The starting design is a helical minibinder of 65 residues that lays its first two helices against an IS110 family transposase from Vibrionaceae. Every structure and outcome here reflects a computer model's view of the interface, with nothing measured in a laboratory.

Target sequence, possibly a single domain: MFKNPTIAIDLAKNSFQVCKMNRQGKIEYNRSINRKALIELLGKHEPVLVAMEACAGSHYWGRLARKHGHQVKVIQTRFVKGLQIKQKTDKNDANAIAIAAQLDQIQSCIVLTEEEQGLQSLHRVRSASRATNRFDEPN

Starting binder: SDELMRQVLSFMAYQIENAESEQDVQVAQALYNFAAEQIREYGASGRNRRRFRRLARRLRRLLAR

This is the structural model for those sequences.
Amino acid sequence: MFKNPTIAIDLAKNSFQVCKMNRQGKIEYNRSINRKALIELLGKHEPVLVAMEACAGSHYWGRLARKHGHQVKVIQTRFVKGLQIKQKTDKNDANAIAIAAQLDQIQSCIVLTEEEQGLQSLHRVRSASRATNRFDEPN
Amino acid sequence: SDELMRQVLSFMAYQIENAESEQDVQVAQALYNFAAEQIREYGASGRNRRRFRRLARRLRRLLAR
């Protein structure tokens, strides 16, 4: 079928589960690699679609992938969960991300710049302080 | 949406038709699970519901082998 070759990355673990789906929608591999190997993979691989589940870490990895010429798709958790077939495992999560990446109707979440991410964290802290007086009640 | 369901069912049909490995079947099963949940939560057109049922039967036959 007419699918984009895709590298799907499960960022939720100490090791990174990487699933490659080819143009025919077949999984070529799904394996765990360390951080150094992931950085090398993104730097050496020809431009492809790089997909990941939305999380705080997806901004950093999304930026890095874009720097190396890849297209990036950050997928909301609800779609990833909907594509899991049984027990939540690293392999099943990475497979779900790869499958979700092929669905054009699932739009990517925004990848923030480093500056934007810093500003977002600052705004979140201010809002939490104003919303509850618990920050101001240690005594 | 109905368009997302059409894409899911088309991908599921493709995977069932071209399944060669256990991994291919697992991709089809993931798409089945997703379609079933989408129908439960949001409904679907009659056309999409009928196609889903047909593909579910085909997937069951594939799994039985």

On binder helix 1, Glu3 and Leu4 lean on target Gln105, while Gln7 hydrogen-bonds to the backbone of target Asp104 and Gln105. Binder Val8, Phe11, Val27, Leu31 and Phe34 cover a largely hydrophobic target surface that includes Ile27, Phe79, Leu83, Ile99 and Leu103. Near the binder's first loop, its Tyr14, Gln15 and Asn18 hydrogen-bond to target Gln24, Gly25 and Lys26, respectively, and binder Glu20 and Asp24 form salt bridges with that lysine.

Each trial makes substitutions in the reference, the best binder so far. They are carried forward only if the variant outranks it.

## Trial 1

Is valine 8 to methionine, with glutamine 15 to tyrosine, a gain or a loss for binding? A predicted loss. The binder sits differently: its residue 8 moves from target Leu103 to Ile99, and its residue 15 trades a hydrogen bond to the backbone of target Gly25 for packing and hydrogen bonding at target Phe79. The larger side chains may fit the original arrangement poorly, though neither is tested alone.

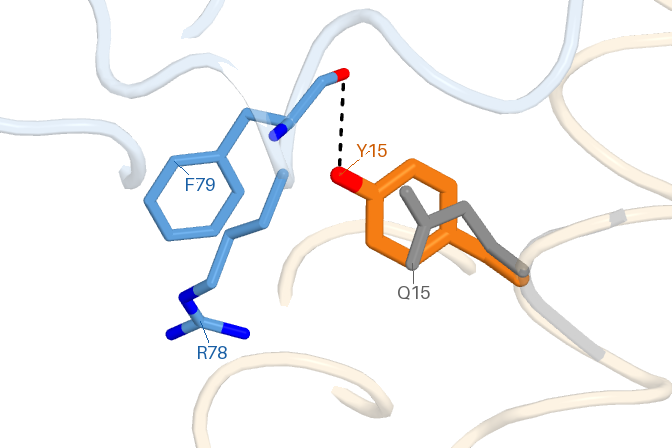
Glutamine 15 to tyrosine, with the designs superimposed, shows the old side chain in gray, the new in orange, and target Arg78 and Phe79 in blue. Throughout, dashed lines are the polar contacts of just the one model drawn; only those that persist from model to model count as bonds in the text.

## Trial 2

What's the verdict on valine 8 to isoleucine with phenylalanine 11 to tyrosine? Favorable: predicted binding improves, and this becomes the reference. Binder Ile8 stays on target Leu103. Binder Tyr11 keeps target Ile99 and Gln102 while exchanging Lys3 for Phe2, and binder Phe34 gains target Leu103. An extra carbon and a ring hydroxyl plausibly refine the fit where hydrophobic and polar surfaces meet, but the credit cannot be divided.

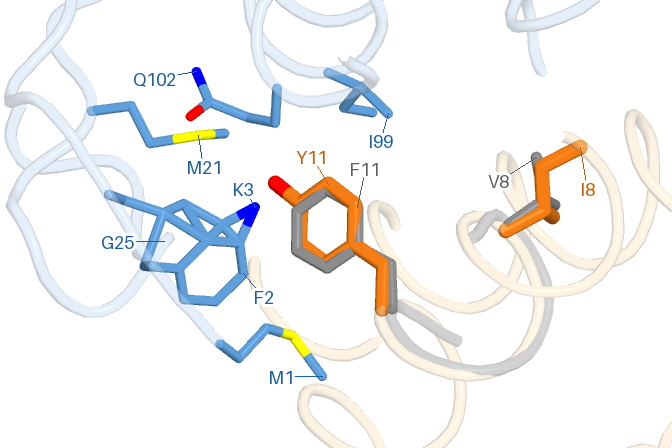
Phenylalanine 11 to tyrosine and valine 8 to isoleucine appear with target Phe2, Lys3, Ile99 and Gln102.

## Trial 3

What's the binding outcome of valine 27 to tyrosine? A large predicted reduction. In the reference, binder Val27 rests against target Ile99; with tyrosine, the binder cannot be placed reliably. This spot on helix 2 probably has room for a compact hydrophobic group but not a long aromatic one.

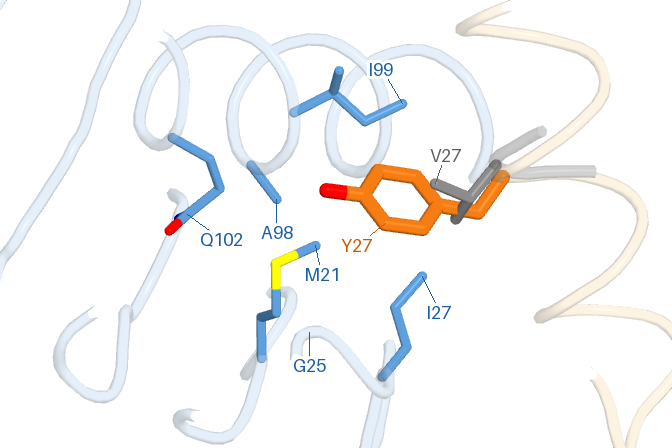
Valine 27 to tyrosine is shown among target Met21, Ile27, Ile99 and Gln102.

## Trial 4

Does binding gain or lose from glutamine 7 to asparagine with tyrosine 11 to alanine? It is predicted to lose heavily, and no dependable arrangement emerges. Binder Gln7 normally reaches the backbone of target Asp104 and Gln105, which the shorter asparagine may miss. Alanine removes the ring that covers target Phe2, Ile99 and Gln102. Either shortening could be responsible.

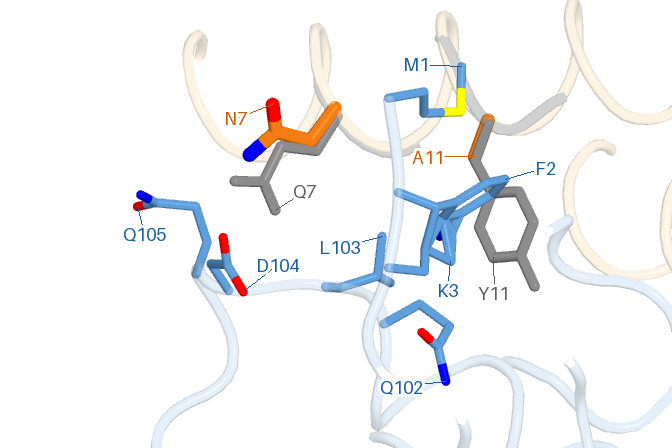
Tyrosine 11 to alanine and glutamine 7 to asparagine are overlaid on the reference near target Phe2, Gln102, Asp104 and Gln105.

## Trial 5

What's the verdict on glutamine 7 to leucine with leucine 31 to isoleucine? Unfavorable, with far weaker predicted binding. The binder reorients. Its residue 7 leaves target Leu103, Asp104 and Gln105 for Leu83, Asn95 and Ile99, while its residue 31 moves from target Ile99 to Leu103. Leucine's side chain cannot make glutamine's hydrogen bonds, but this pair does not show which substitution drives the move.

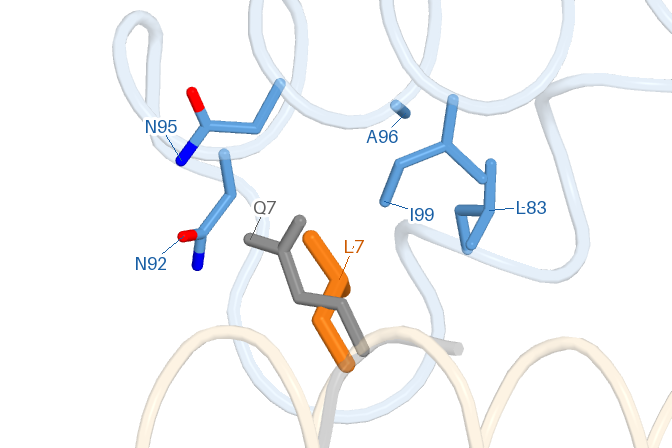
Glutamine 7 to leucine, with the designs superimposed, appears beside target Leu83, Asn95 and Ile99.

## Trial 6

What does glutamine 7 to tryptophan do to binding? It sharply reduces it in the prediction, leaving the binder's placement uncertain. Glutamine's slim amide can both donate and accept hydrogen bonds, which suits the backbone of target Asp104 and Gln105. Tryptophan's broad, rigid ring probably cannot reproduce that fit.

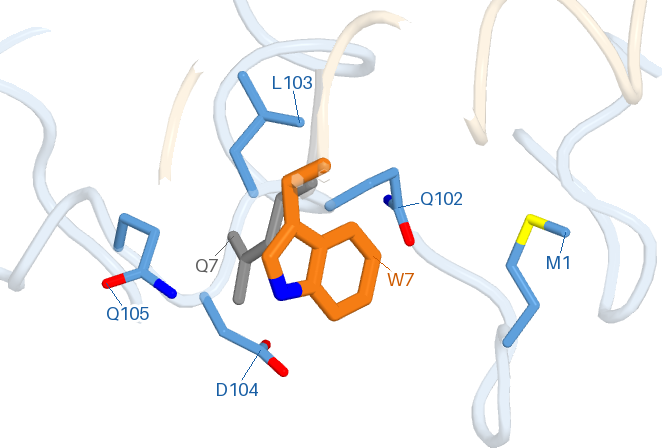
Glutamine 7 to tryptophan is drawn with target Leu103, Asp104 and Gln105.

## Trial 7

Would you call leucine 4 to alanine, with alanine 30 to leucine, a gain or a loss? A large loss in predicted binding, with no trustworthy placement. In the reference, binder Leu4 lies against target Leu103 and Gln105, and binder Ala30 against target Leu83. Trimming the first may remove useful packing, while enlarging the second may crowd the interface.

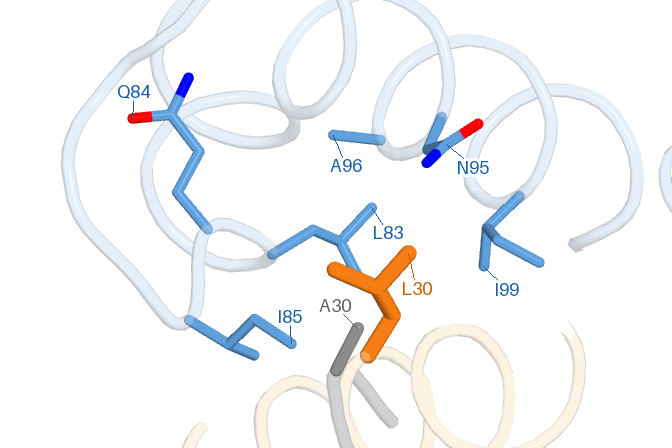
Alanine 30 to leucine is shown near target Leu83, Ile85, Asn95 and Ile99.

## Trial 8

What's the verdict on phenylalanine 34 to alanine? Strongly unfavorable for modelled binding. The ring of binder Phe34 spans target Phe79, Gly82, Leu83, Leu103 and Ile106, and without it the model finds no convincing complex. A methyl group cannot cover that hydrophobic patch, so the ring likely anchors helix 2.

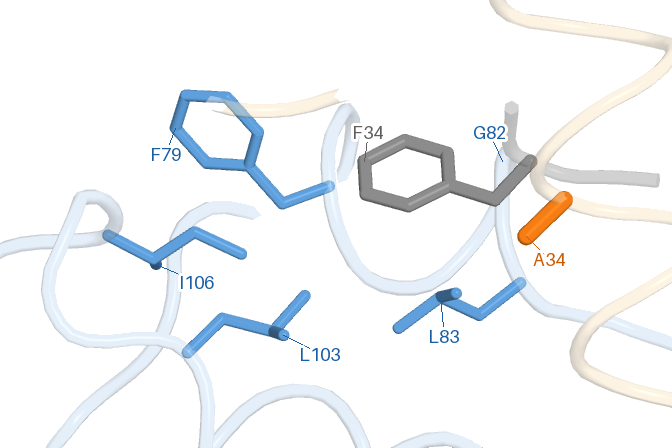
Phenylalanine 34 to alanine appears with target Phe79, Gly82, Leu83, Leu103 and Ile106.

## Trial 9

What's the binding outcome of tyrosine 11 to phenylalanine with glutamate 37 to glutamine? A steep predicted reduction. In a different orientation, binder residue 11 leaves target Phe2, Ile99 and Gln102 for Gly82 and Leu83. Binder residue 37, which only grazes target Gly82 in the reference, now meets target Phe2. The starting design holds the original orientation with phenylalanine, so the missing hydroxyl may not be the whole explanation.

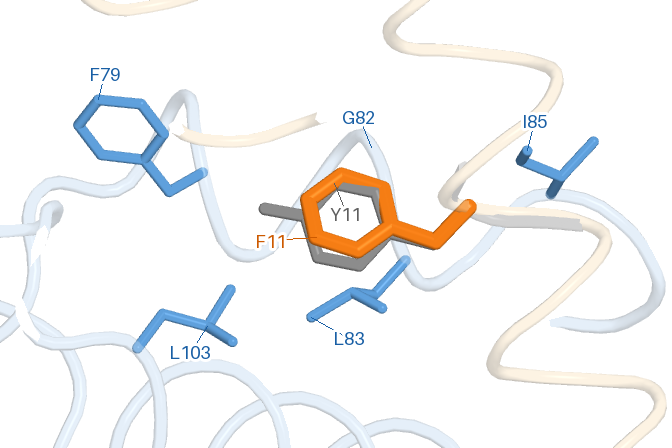
Tyrosine 11 to phenylalanine, with the designs superimposed, is drawn beside target Phe79, Gly82 and Leu83.

## Trial 10

Is leucine 31 to isoleucine, on its own, a gain or a loss? A large loss in computed binding. As in trial 5, the binder reorients and its residue 31 swaps target Ile99 for Leu103. Isoleucine matches leucine in size but branches closer to the backbone, which suggests that shape matters here beyond hydrophobicity.

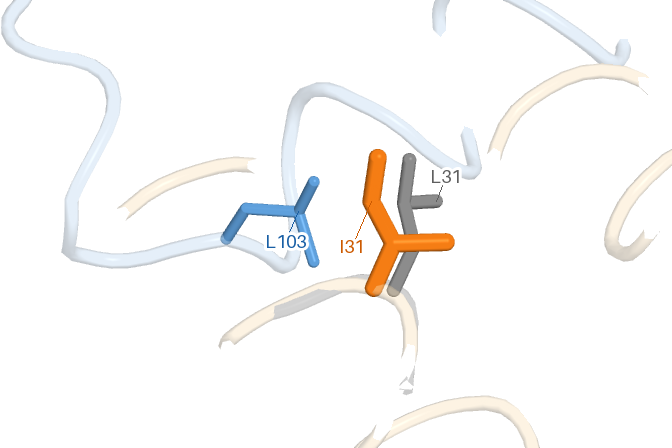
Leucine 31 to isoleucine, with the designs superimposed, appears next to target Leu103.

## Trial 11

What's the verdict on glutamine 7 to methionine with valine 27 to isoleucine? Unfavorable, with much weaker binding expected and no clear placement. Methionine has roughly glutamine's reach but lacks the amide that bonds to target Asp104 and Gln105. Isoleucine adds bulk where binder Val27 meets target Ile99. Either or both could contribute.

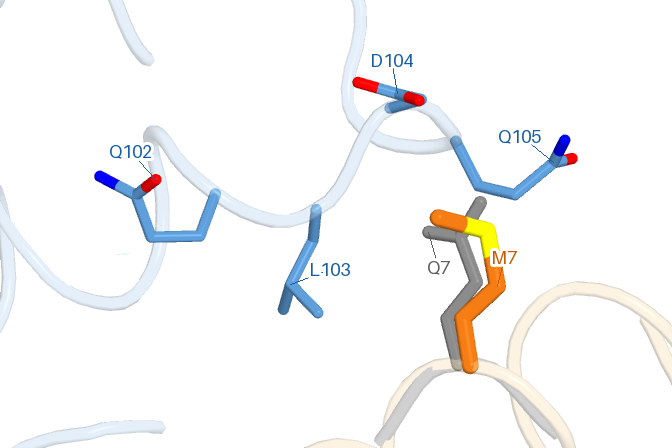
Glutamine 7 to methionine is overlaid on the reference beside target Leu103, Asp104 and Gln105.

## Trial 12

How does binding respond to glutamine 23 to glutamate? With a predicted reduction. Binder residue 23 still touches target Ile27, although the distant binder Ile8 loses target Leu103. A negative charge may be costly beside a hydrophobic side chain, but the local contacts do not explain the result.

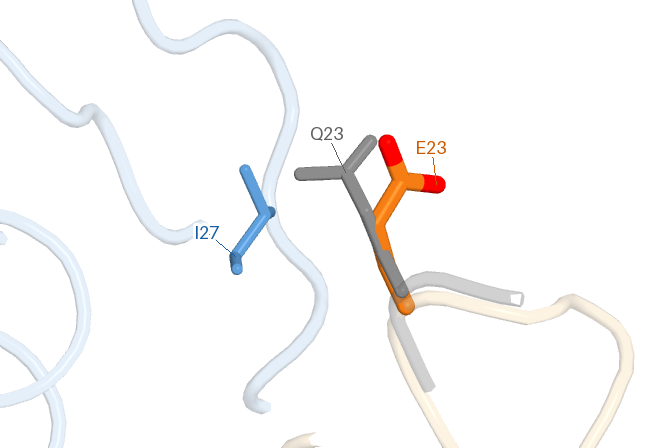
Glutamine 23 to glutamate is shown with target Ile27.

## Trial 13

Is glutamine 7 to phenylalanine a gain or a loss, in your view? A large predicted loss of binding, with the binder's position unresolved. Phenylalanine's ring has no polar group to offer the backbone of target Asp104 and Gln105. As with tryptophan, aromatic bulk seems a poor replacement for the amide, even near target Leu103.

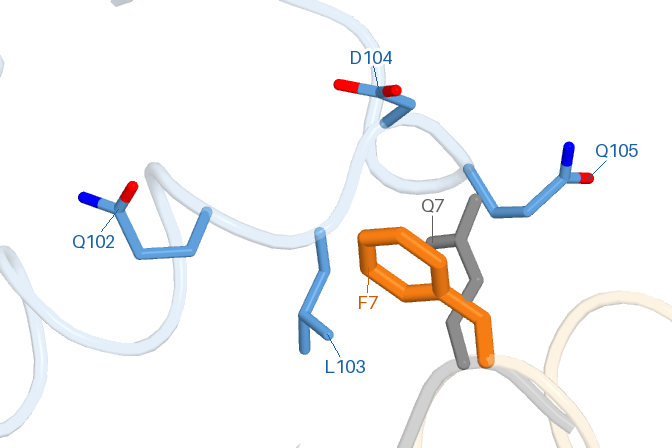
Glutamine 7 to phenylalanine is overlaid on the reference near target Leu103, Asp104 and Gln105.

## Trial 14

What's the verdict on glutamate 3 to glutamine with glutamine 7 to histidine? Unfavorable: predicted binding is far weaker, and the complex is poorly defined. The first substitution removes a charge beside target Gln105. The second keeps hydrogen-bonding ability, but on a ring that may not align with the backbone of target Asp104 and Gln105. Earlier trials make histidine the likelier cause, without isolating it.

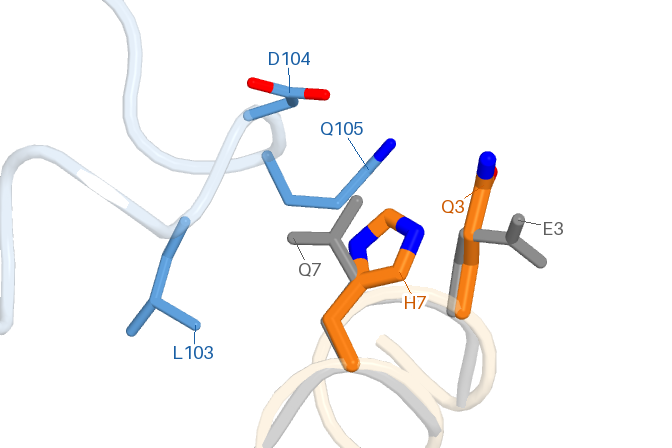
Glutamine 7 to histidine and glutamate 3 to glutamine are overlaid on the reference with target Leu103, Asp104 and Gln105.

## Trial 15

What's the binding outcome of serine 10 to phenylalanine with tyrosine 11 to tryptophan? A large modelled reduction. Binder Ser10 brushes target Met1, whereas phenylalanine finds no lasting partner. Binder Trp11 keeps target Ile99 but exchanges Phe2 and Gln102 for Leu103. The binder shifts, and its Asn18 backbone loses the hydrogen bond to target Lys26, perhaps because the added bulk displaces helix 1.

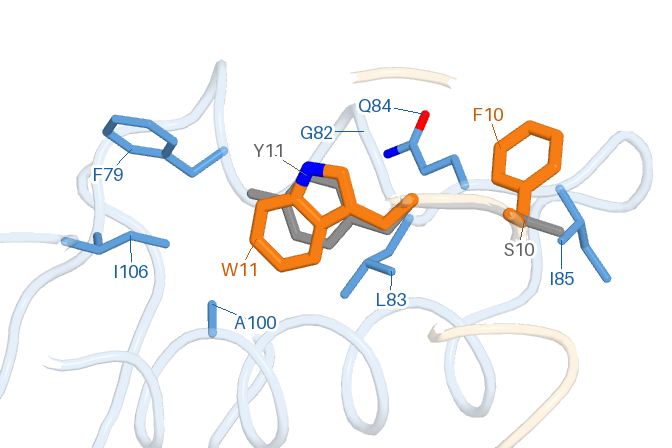
Tyrosine 11 to tryptophan and serine 10 to phenylalanine, with the designs superimposed, appear with target Phe79, Leu83 and Ile106.

## Trial 16

Would you call glutamate 3 to proline a gain or a loss? A predicted gain in binding, making this the new reference. Binder Pro3 stays against target Gln105. Elsewhere, binder Asn33 gains a hydrogen bond to the backbone of target Gln84, and the backbones of binder Phe34 and target Gly82 form another, although binder Ile8 loses target Leu103. Proline is often tolerated in a helix's first turn, where its rigidity may subtly adjust how the binder sits.

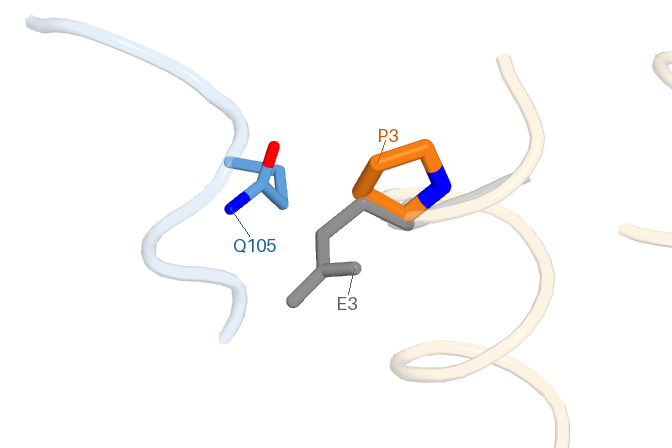
Glutamate 3 to proline is drawn beside target Gln105.

## Trial 17

What's the verdict on leucine 4 to methionine with glutamate 37 to glutamine? Unfavorable, with far weaker computed binding. Binder Met4 keeps target Gln105 and adds Ile106, while binder Tyr11 picks up target Phe2. Binder residue 37 stays marginal, skimming target Arg78 as well as Gly82. These contacts do not explain the drop, though losing a negative charge near that arginine might matter.

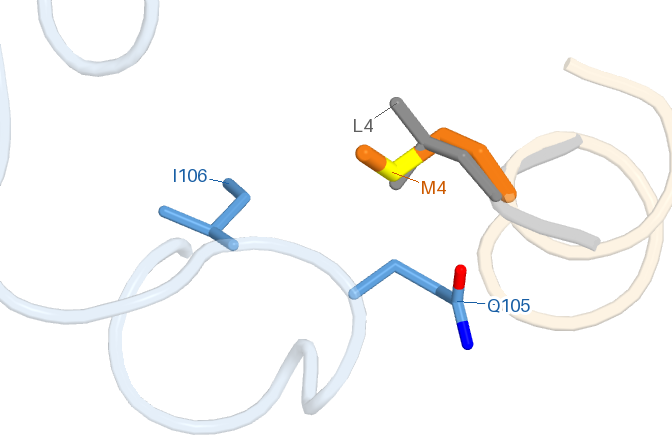
Leucine 4 to methionine appears with target Gln105 and Ile106.

## Trial 18

What's the binding outcome of leucine 4 to methionine with leucine 63 to arginine? A predicted reduction. Binder Met4 remains on target Gln105, and binder residue 63, on helix 3, has no consistent target contact in either form. Binder Gln29 gains target Ile85, but binder Gln7 loses its hydrogen bond to the backbone of target Gln105. That loss may matter, though it cannot be assigned to either substitution.

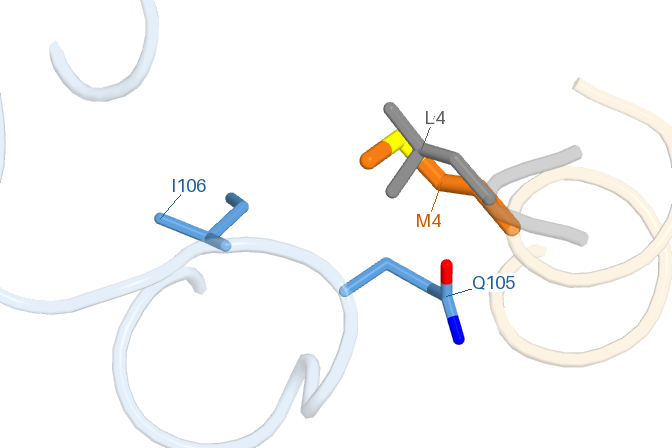
Leucine 4 to methionine is shown alongside target Gln105 and Ile106.

## What this target wants

The best design is the reference from trial 16, which is predicted to bind better than the start through a confidently modelled interface. It carries glutamate 3 to proline, valine 8 to isoleucine and phenylalanine 11 to tyrosine.

Final binder: SDPLMRQILSYMAYQIENAESEQDVQVAQALYNFAAEQIREYGASGRNRRRFRRLARRLRRLLAR

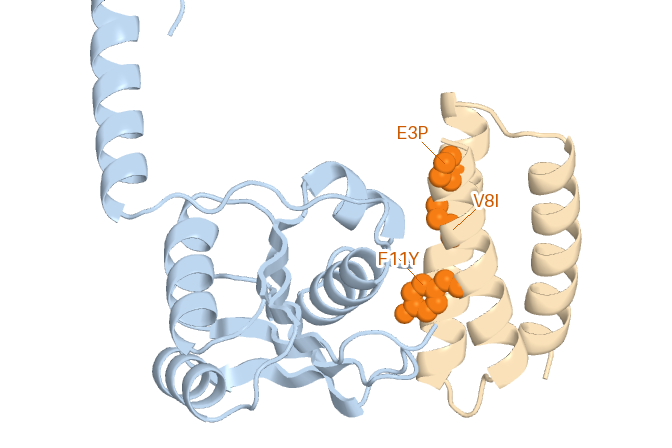
The final complex shows the target in pale blue and the binder in pale orange, with side chains that differ from the start as orange spheres.

On binder helix 1, the predictions favor proline at 3 and leucine at 4 against target Gln105, and glutamine at 7 for the backbone of target Asp104 and Gln105. Every variant replacing that glutamine fares far worse. They also favor isoleucine at 8 together with tyrosine at 11, which in the final model covers target Met1, Ile99 and Gln102 and hydrogen-bonds to the backbone of target Gly25.

On binder helix 2, they favor closely fitted hydrophobic groups: compact valine at 27 and leucine at 31 against target Ile99, phenylalanine at 34 across the patch around target Phe79 and Leu83, and probably a small residue at 30. Binder Tyr14, Gln15, Asn18, Glu20 and Asp24 keep their polar links to target Gln24 through Lys26, though none is tested alone.

The predictions argue against aromatic bulk at binder positions 7 and 27, altered branching at 31, removal of the ring at 34 and a negative charge at 23. Less certainly, they disfavor methionine at 4, tryptophan at 11 and neutralizing glutamate 37, each tried only in pairs.